The target is a Fido domain-containing protein from Halobacteria.

Target: MSQSLWYPSVDDVLEIHEDILAEYADTSPGVQNEGDIQFALDYIEQGHFGSVPETIHEKAFHLCRLLVANHPFVDGNKRTALNTTVVFYFLNGYEFDYDEEIREILKRLGTNEADVDEDTVVEYLQTHTKEIDLEEAIARWRNDLVEYGLDRLSDEPRDPND

Starting binder: SESKDPKEIILRFLRVLVERAIRFIERRYGGSGAIDEMIKFLEMSIEALKKQIEEYKKAGNYGAVHILRFLLRAVEKLLKEFKELREEEDDD

Here is the predicted structure of the unmutated complex.
Amino acid sequence: MSQSLWYPSVDDVLEIHEDILAEYADTSPGVQNEGDIQFALDYIEQGHFGSVPETIHEKAFHLCRLLVANHPFVDGNKRTALNTTVVFYFLNGYEFDYDEEIREILKRLGTNEADVDEDTVVEYLQTHTKEIDLEEAIARWRNDLVEYGLDRLSDEPRDPND
Amino acid sequence: SESKDPKEIILRFLRVLVERAIRFIERRYGGSGAIDEMIKFLEMSIEALKKQIEEYKKAGNYGAVHILRFLLRAVEKLLKEFKELREEEDDD
């Protein structure tokens, strides 16, 4: 489907990074270059010099690559890139179920980006993602989380003249 | 343009449910006490969202965590607005 995709904002990436900092106590805080975050997001949506990643898997690869390779944060760049990629997939209706191979991919992106073959990683991403009905999932879990209290309000006796 | 943006989808559902809660509370309590009941409802929602976020973190579902934190911030903003409204009425 050539539907428009949801793209994270810089604030989305910063929030994901803050969650990493909170979960991993030995991760040093700090943003080295917010512009690198903005560039990564602009690249996957709009491209650069007339070339744009076309599929969601190509976009996910380049999002992850740019966040790792450009090191926008003092620490936690690989974990932030991975979690941002998971969020990007999920909010576009894909479940990304990565395995141990992702750790090696992230390591290579951080140490020698030129050695990472795009087609190989895109194939990895394709084989480790599956489509989900996000709208249906949101409706179900929103009901479980927030709406339960609203349903209890609605169950009280109604005025017959309603 | 119809938005398929997941954040807009979840906000639309929240708006509908909040509007329904407001109408129910206003009908049942009138003007007096309605703001207090709405504040209580929002506080309960925040607590439930925080618990669910922690469960999704333990399960490794960072996509759900991210969208639920977006929802949580929206509910917290609404709570702040209702608390400010209550303070203005107390001053009058």
């Amino acid at each position: 489907m050539s539907q428009s995709l949801w793209y994270p904002s810089v604030d989305d990436v910063l929030e994901i990074h803050e969650d990493i900092l909170a979960e991993y106590a030995d991760t040093s805080p700090g943003v080295q270059n917010e512009g690198d975050i903005q560039f990564a997001l602009d690249y996957i949506e709009q491209g650069h010099f007339g070339s744009v990643p076309e599929t969601i898997h190509e976009k996910a690869f380049h999002l992850c690559r740019l966040l790792v390779a450009n090191h926008p944060f003092v620490d936690g760049n690989k974990r932030t890139a991975l979690n941002t990629t998971v969020v990007f997939y999920f909010l576009n209706g894909y479940e990304f179920d990565y395995d141990e191979e992702i750790r090696e991919i992230l390591k290579r992106l951080g140490t020698n980006e030129a050695d990472v073959d795009e087609d190989t990683v895109v194939e990895y991403l394709q084989t480790h993602t599956k489509e989900i009905d996000l709208e249906e999932a949101i409706a179900r879990w929103r009901n479980d989380l927030v709406e339960y209290g609203l349903d209890r309000l609605s169950d009280e006796p109604r005025d017959p003249n309603d | 343009s119809e938005s398929k943006d997941p954040k807009e989808i979840i906000l639309r559902f929240l708006r509908v449910l909040v509007e329904r809660a407001i109408r129910f509370i206003e009908r049942r309590y009138g003007g007096s006490g309605a703001i207090d009941e709405m504040i209580k409802f929002l506080e309960m929602s925040i607590e439930a969202l925080k618990k669910q976020i922690e469960e999704y973190k333990k399960a490794g579902n960072y996509g759900a965590v991210h969208i639920l934190r977006f929802l949580l911030r929206a509910v917290e903003k609404l709570l702040k607005e209702f608390k400010e409204l209550r303070e203005e009425e107390d001053d009058d």

Every structure and outcome here is a computed prediction, untested by experiment.

Should we prioritize a binder carrying Arg20His, Phe41Tyr and Arg73His? Arg20 has no steady partner, Phe41 rests on the target's Gly149, Leu150 and Leu153, and Arg73 forms a salt bridge with its Glu15. No, predicted binding falls. His20 reaches the target's Val146 and Leu150, but Tyr41 loses Leu150, and His73 trades the salt bridge for a hydrogen bond to Asp19. Either loss could matter.

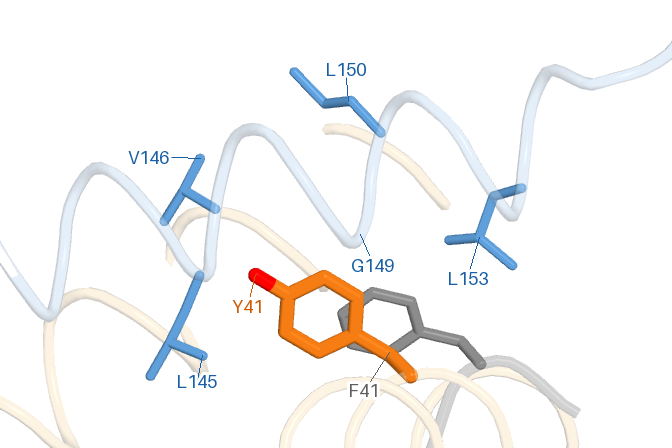
Phe41Tyr, with the old side chain gray, the new one orange, and target residues including Gly149, Leu150 and Leu153 blue. These views use one predicted model apiece and draw its polar contacts as dashes; only those that persist from model to model count as bonds in the text.

Would you expect Pro6Lys, Ile9Leu and Phe24Tyr to help? Pro6 lies against the target's Trp6, Leu91 and Leu134, Ile9 against Glu135, and Phe24 against Leu153. No, they should badly hinder engagement. No reliable pose emerges. Charged lysine may suit proline's greasy surroundings poorly.

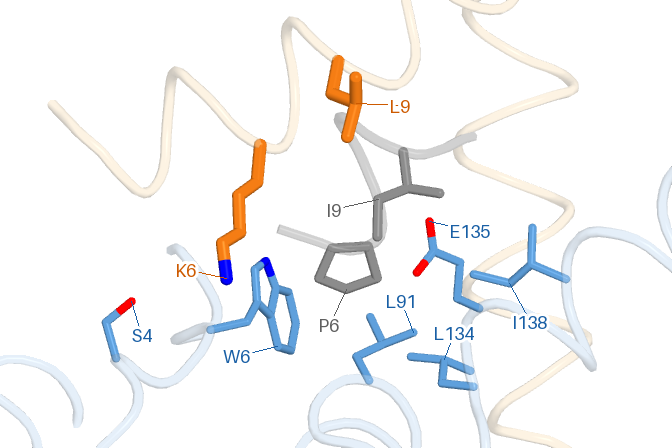
Pro6Lys and Ile9Leu, overlaid on the earlier pose near the target's Trp6, Leu91, Leu134 and Glu135.

Are Arg28Glu and His66Arg likely to hurt? Arg28 grazes the target's Glu156, while His66 hydrogen-bonds to Asp12 and touches Ile16 and Val87. Yes, predicted binding suffers greatly. The binder's placement becomes uncertain. Arginine may be too long for histidine's site, or Glu28 may repel the target's Glu156.

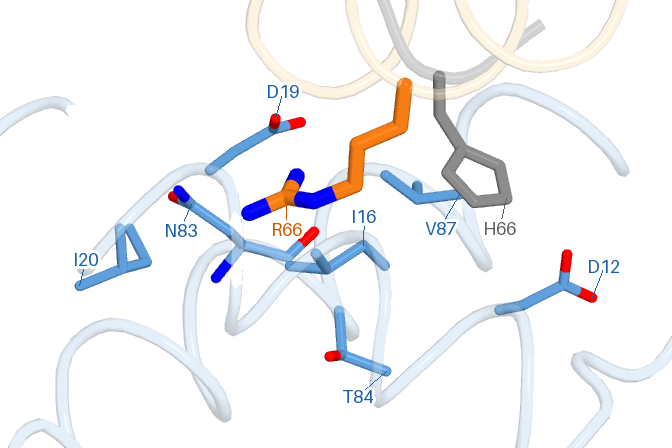
His66Arg, overlaid on the earlier pose near the target's Asp12, Ile16 and Val87.

Would Ala21Leu and Gln52Glu change how the binder holds on? The original residues only brush the target's Leu150 and Leu145, respectively. Yes, it is predicted to bind far more weakly. No convincing pose is found, which such faint contacts do little to explain.

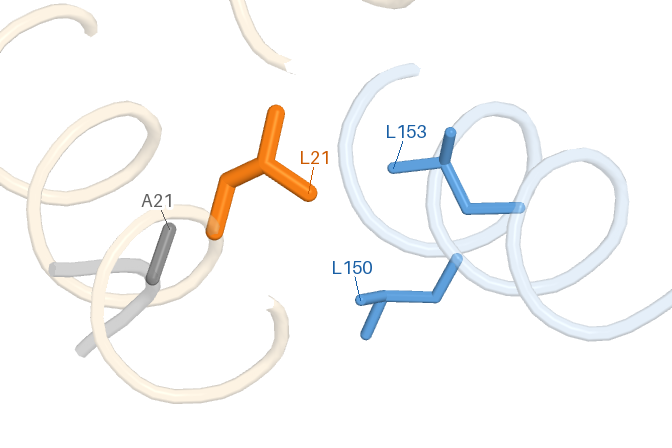
Ala21Leu beside the target's Leu150 and Leu153.

Do Phe13Pro and Lys57Gly deserve priority? Phe13 leans on the target's Ala139 and Arg142, and Lys57 has no lasting contact. No, predicted binding drops sharply. The complex is left ill defined. Proline and glycine both tend to destabilize helices, so the binder's first two helices may suffer.

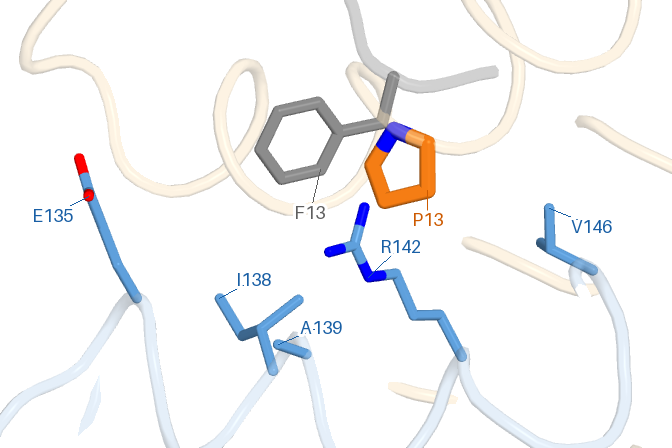
Phe13Pro near the target's Ile138, Ala139 and Arg142.

Should Tyr29Phe, Glu37Met and Met44Tyr help the binder engage? None of the original residues touches the target steadily. Yes, they should help greatly, and this design becomes the incumbent. Phe29 meets the target's Glu156 and Arg158, and Met37 skims Leu153 and Glu156. Tyr44 lies against Arg152 and Leu153 and hydrogen-bonds to Glu156. Together they probably extend the grip to the end of this target helix and the loop beyond.

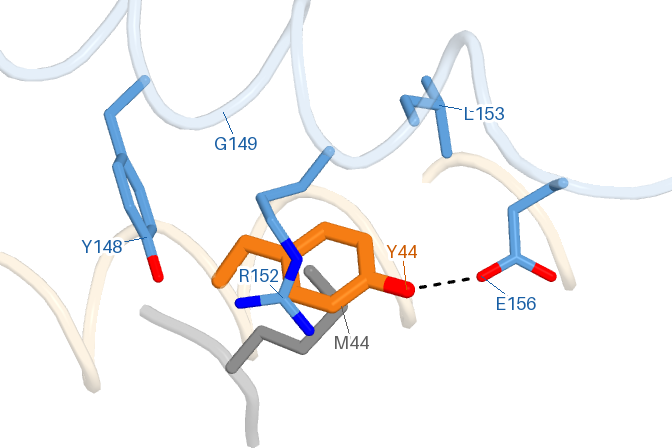
Met44Tyr with the target's Arg152, Leu153 and Glu156.

Is Pro6Val alone likely to hurt? Pro6, in the first helix, touches the target's Trp6, Leu91 and Leu134. No, it should actually help, and it is kept. Val6 retains only Trp6, while the binder's Ile67 picks up the target's Ile138. The contacts offer no clear explanation, though valine stays nonpolar and may let the helices settle differently.

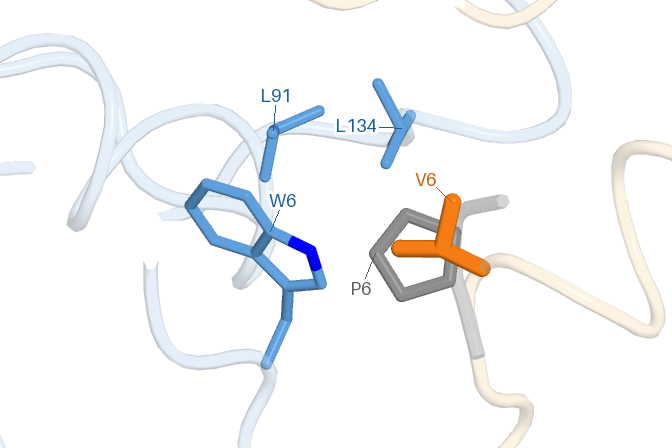
Pro6Val near the target's Trp6, Leu91 and Leu134.

Would Ile9Asp and Arg20Thr make a difference? Ile9 contacts the target's Leu134, Glu135 and Ile138, and Arg20 touches Val146 near the like-charged Arg142. No, predicted binding is essentially unchanged, so the incumbent stays. Thr20 keeps Val146 and removes that repulsion, but Asp9 loses Leu134 and brings negative charge beside Glu135. The effects may cancel.

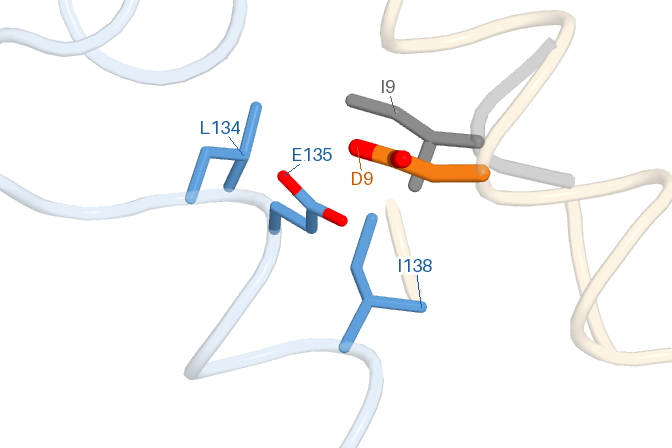
Ile9Asp with the target's Leu134, Glu135 and Ile138.

Should we put Phe13Arg and Phe70Tyr forward? Phe13 now sits against the target's Ile138, Arg142 and Leu145, and Phe70 against Trp6 and Leu91. No, predicted binding falls steeply. Arg13 loses Leu145 and sets a positive charge beside Arg142, while Tyr70 leaves its partners to hydrogen-bond with Asp12. Both give up nonpolar contact, a plausible cost.

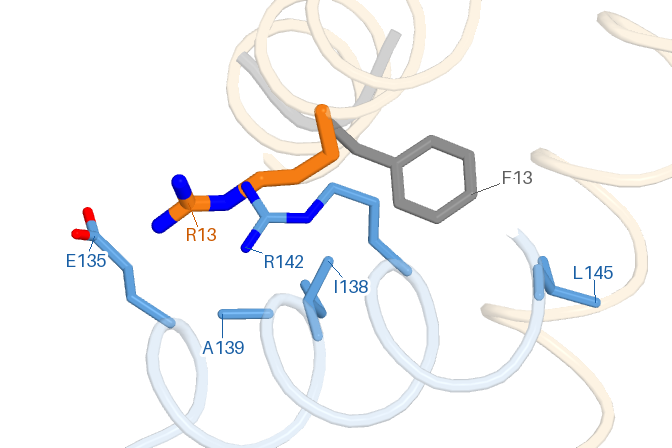
Phe13Arg near the target's Ile138, Arg142 and Leu145.

Would you expect a benefit from Phe41Ile and Tyr44Lys? Phe41 covers the target's Val146, Gly149, Leu150 and Leu153, while Tyr44 touches Tyr148, Arg152 and Leu153 and hydrogen-bonds to Glu156. No, they should severely hinder engagement. No dependable pose remains. The second helix loses both rings, and lysine may be repelled by the target's Arg152.

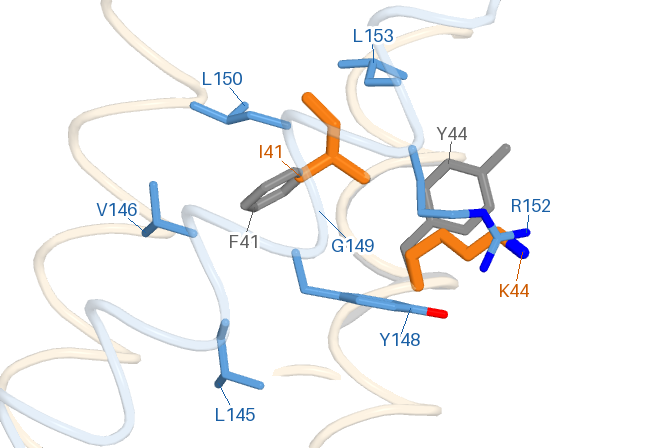
Phe41Ile and Tyr44Lys, overlaid on the earlier pose near the target's Gly149, Arg152 and Leu153.

Might Val16Ser, Phe41Leu and His66Trp harm the interaction? Val16 touches the target's Arg142, Phe41 spans Val146 to Leu153, and His66 hydrogen-bonds to Asp12. Yes, the predicted harm is large. Ser16 hardly reaches Arg142, Leu41 keeps only Gly149 and Leu150, and Trp66 gains Leu91 but loses the hydrogen bond. Any of these losses could contribute.

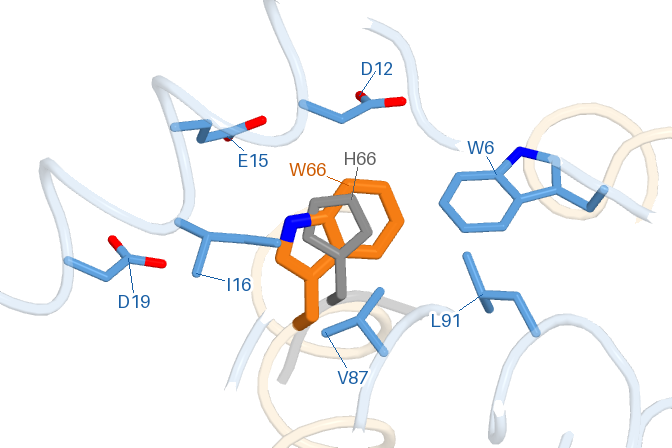
His66Trp among the target's Asp12, Ile16, Val87 and Leu91.

Would Phe41Gly, Leu49Trp and Gly63Asp bind any differently from the incumbent? Phe41 lies over the target's Gly149 and its neighbors, Leu49 touches Leu145, and Gly63 grazes Val86, Val87 and Phe90. Yes, far more weakly in the prediction. The binder finds no trustworthy position. Removing the ring, adding bulk and placing charge against a nonpolar patch are all plausible causes.

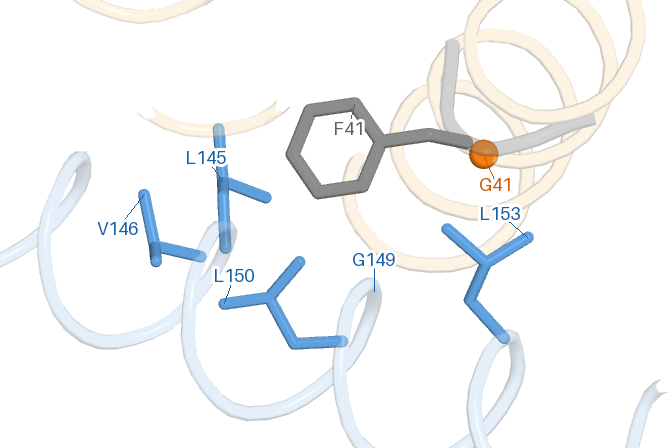
Phe41Gly, overlaid on the earlier pose near the target's Val146, Gly149, Leu150 and Leu153.

Are Lys4Ala and Phe13Tyr worth prioritizing? Lys4 has no regular partner, and Phe13 contacts the target's Ile138, Arg142 and Leu145. No, predicted binding declines. Ala4 stays unengaged. Tyr13 hydrogen-bonds to the target's Glu135 and gains Ala139 but loses Leu145, suggesting that the hydroxyl draws the ring from a better seat.

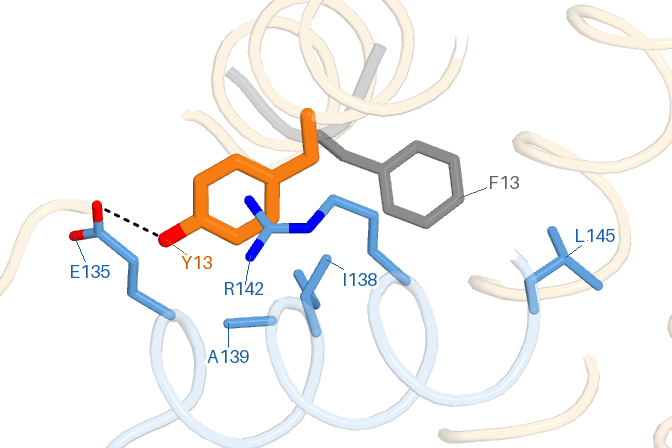
Phe13Tyr with the target's Glu135, Ile138, Arg142 and Leu145.

Should Ile25Phe and Ser45Val improve engagement? Ile25 rests on the target's Leu153, and Ser45 just reaches Leu145. No, they should hinder it. Phe25 keeps Leu153 and Val45 meets Leu145 more fully, but the binder's Arg28 loses a backbone hydrogen bond to the target's Arg158, and Phe29 loses Glu156. Added bulk may displace that loop.

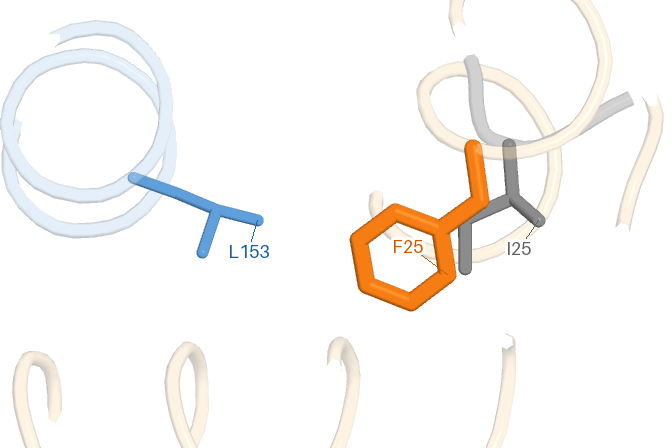
Ile25Phe against the target's Leu153.

Is Phe41Val by itself likely to hurt? The ring spans the target's Val146, Gly149, Leu150 and Leu153. Yes, predicted binding suffers heavily. Val41 reaches only Leu153, and the binder's Phe29 loses the target's Glu156 and Arg158. Glycine, lacking a side chain, probably leaves a hollow in the target helix that phenylalanine fills and valine cannot.

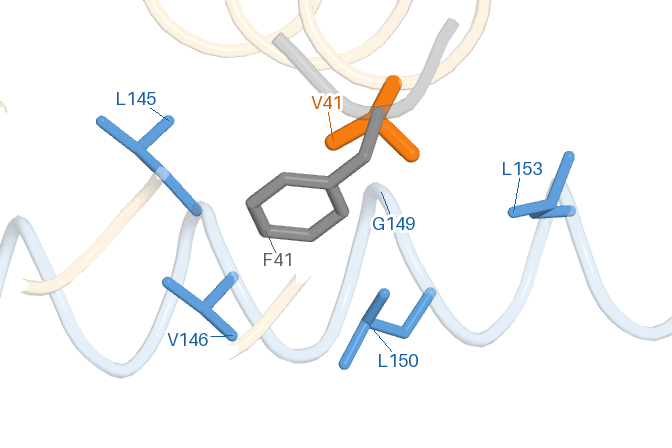
Phe41Val near the target's Val146, Gly149, Leu150 and Leu153.

Would Tyr44Leu and Ala48Leu alter binding? Tyr44 touches the target's Tyr148, Arg152 and Leu153 and hydrogen-bonds to Glu156, while Ala48 touches Tyr148. Yes, predicted binding strengthens, giving a new incumbent. Leu44 lies on Tyr148, Gly149 and Arg152, and Leu48 reaches Asp144, Leu145 and Tyr148. Broader packing along the helix seems to outweigh the lost hydrogen bond.

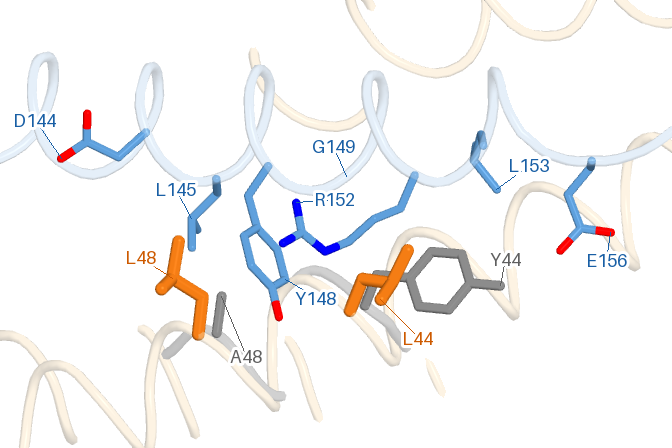
Tyr44Leu and Ala48Leu along the target's Asp144, Leu145, Tyr148, Gly149 and Arg152.

Should Phe13Asp and Phe24Met take priority? Phe13 contacts the target's Ile138, Arg142 and Leu145, and Phe24 now touches Leu150 and Ser154. No, predicted binding falls. Asp13 forms a salt bridge with Arg142 but loses Leu145, and Met24 keeps only Leu150. The charge pair apparently cannot repay the loss of both rings.

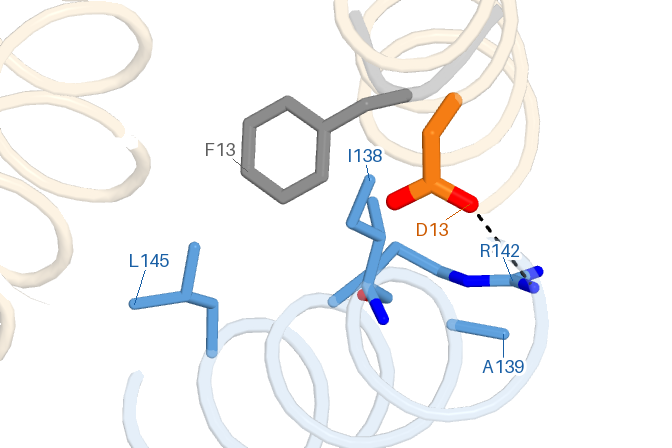
Phe13Asp with the target's Ile138, Arg142 and Leu145.

Would you expect Tyr56His and Leu71Met to help? Tyr56 lies against and hydrogen-bonds to the target's Trp141, and Leu71 touches Ile138. Yes, they should help, and both are kept. His56 only skims Trp141, but Met71 reaches it while holding Ile138, and the binder's His66 gains the target's Leu91. Flexible methionine may fit this nonpolar surface better, though neither substitution is tried alone.

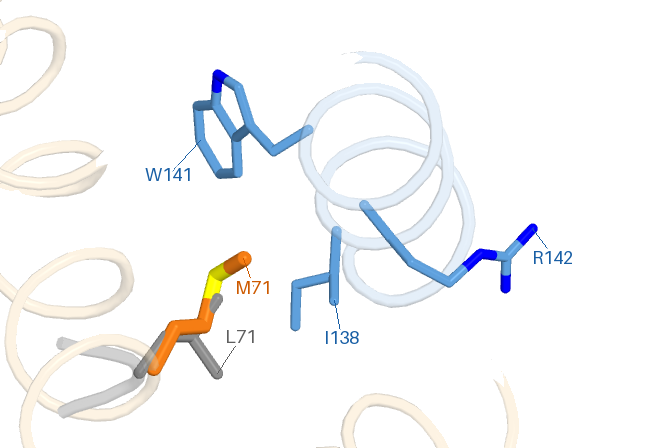
Leu71Met beside the target's Ile138 and Trp141.

That design is the best overall, carrying Pro6Val, Tyr29Phe, Glu37Met, Met44Leu, Ala48Leu, Tyr56His and Leu71Met. It is predicted to bind far better than the start, with a confidently modelled interface.

Final binder: SESKDVKEIILRFLRVLVERAIRFIERRFGGSGAIDMMIKFLELSIELLKKQIEEHKKAGNYGAVHILRFMLRAVEKLLKEFKELREEEDDD

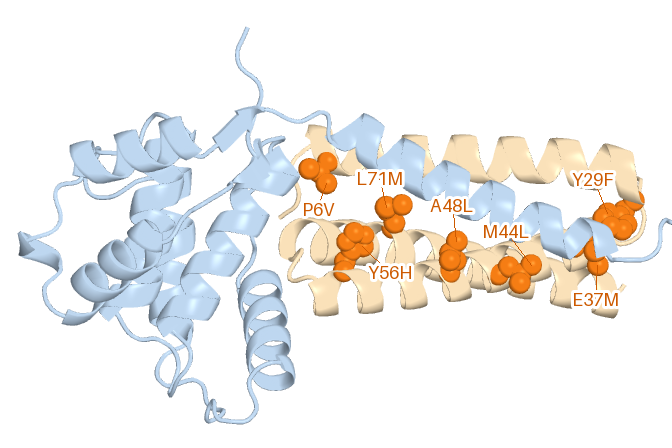
The final complex, with the target pale blue, the binder pale orange, and side chains that differ from the start as orange spheres.

So what does this target want? The predictions favor nonpolar coverage of its helix from Ile138 to Leu153. The binder's Phe41 over the target's Gly149 is the clearest case, with Phe13 against Ile138, Arg142 and Leu145, leucines at 44 and 48 along Tyr148, and Ile67 and Met71 on Ile138 and Trp141. At the ends, they favor the binder's Val6 by the target's Trp6, and Phe29 and Met37 by its Glu156. Polar contacts are retained at the acidic patch, where the binder's His66 hydrogen-bonds to the target's Asp12, and Arg69 and Arg73 pair with Glu15, Arg69 also with Asp19.

The predictions argue against shrinking Phe41 and, less directly because other substitutions came along, against replacing Phe13 or His66, putting lysine at 6 or 44, or placing proline or glycine within the helices. Here, a new hydrogen bond or salt bridge tends not to repay lost nonpolar packing.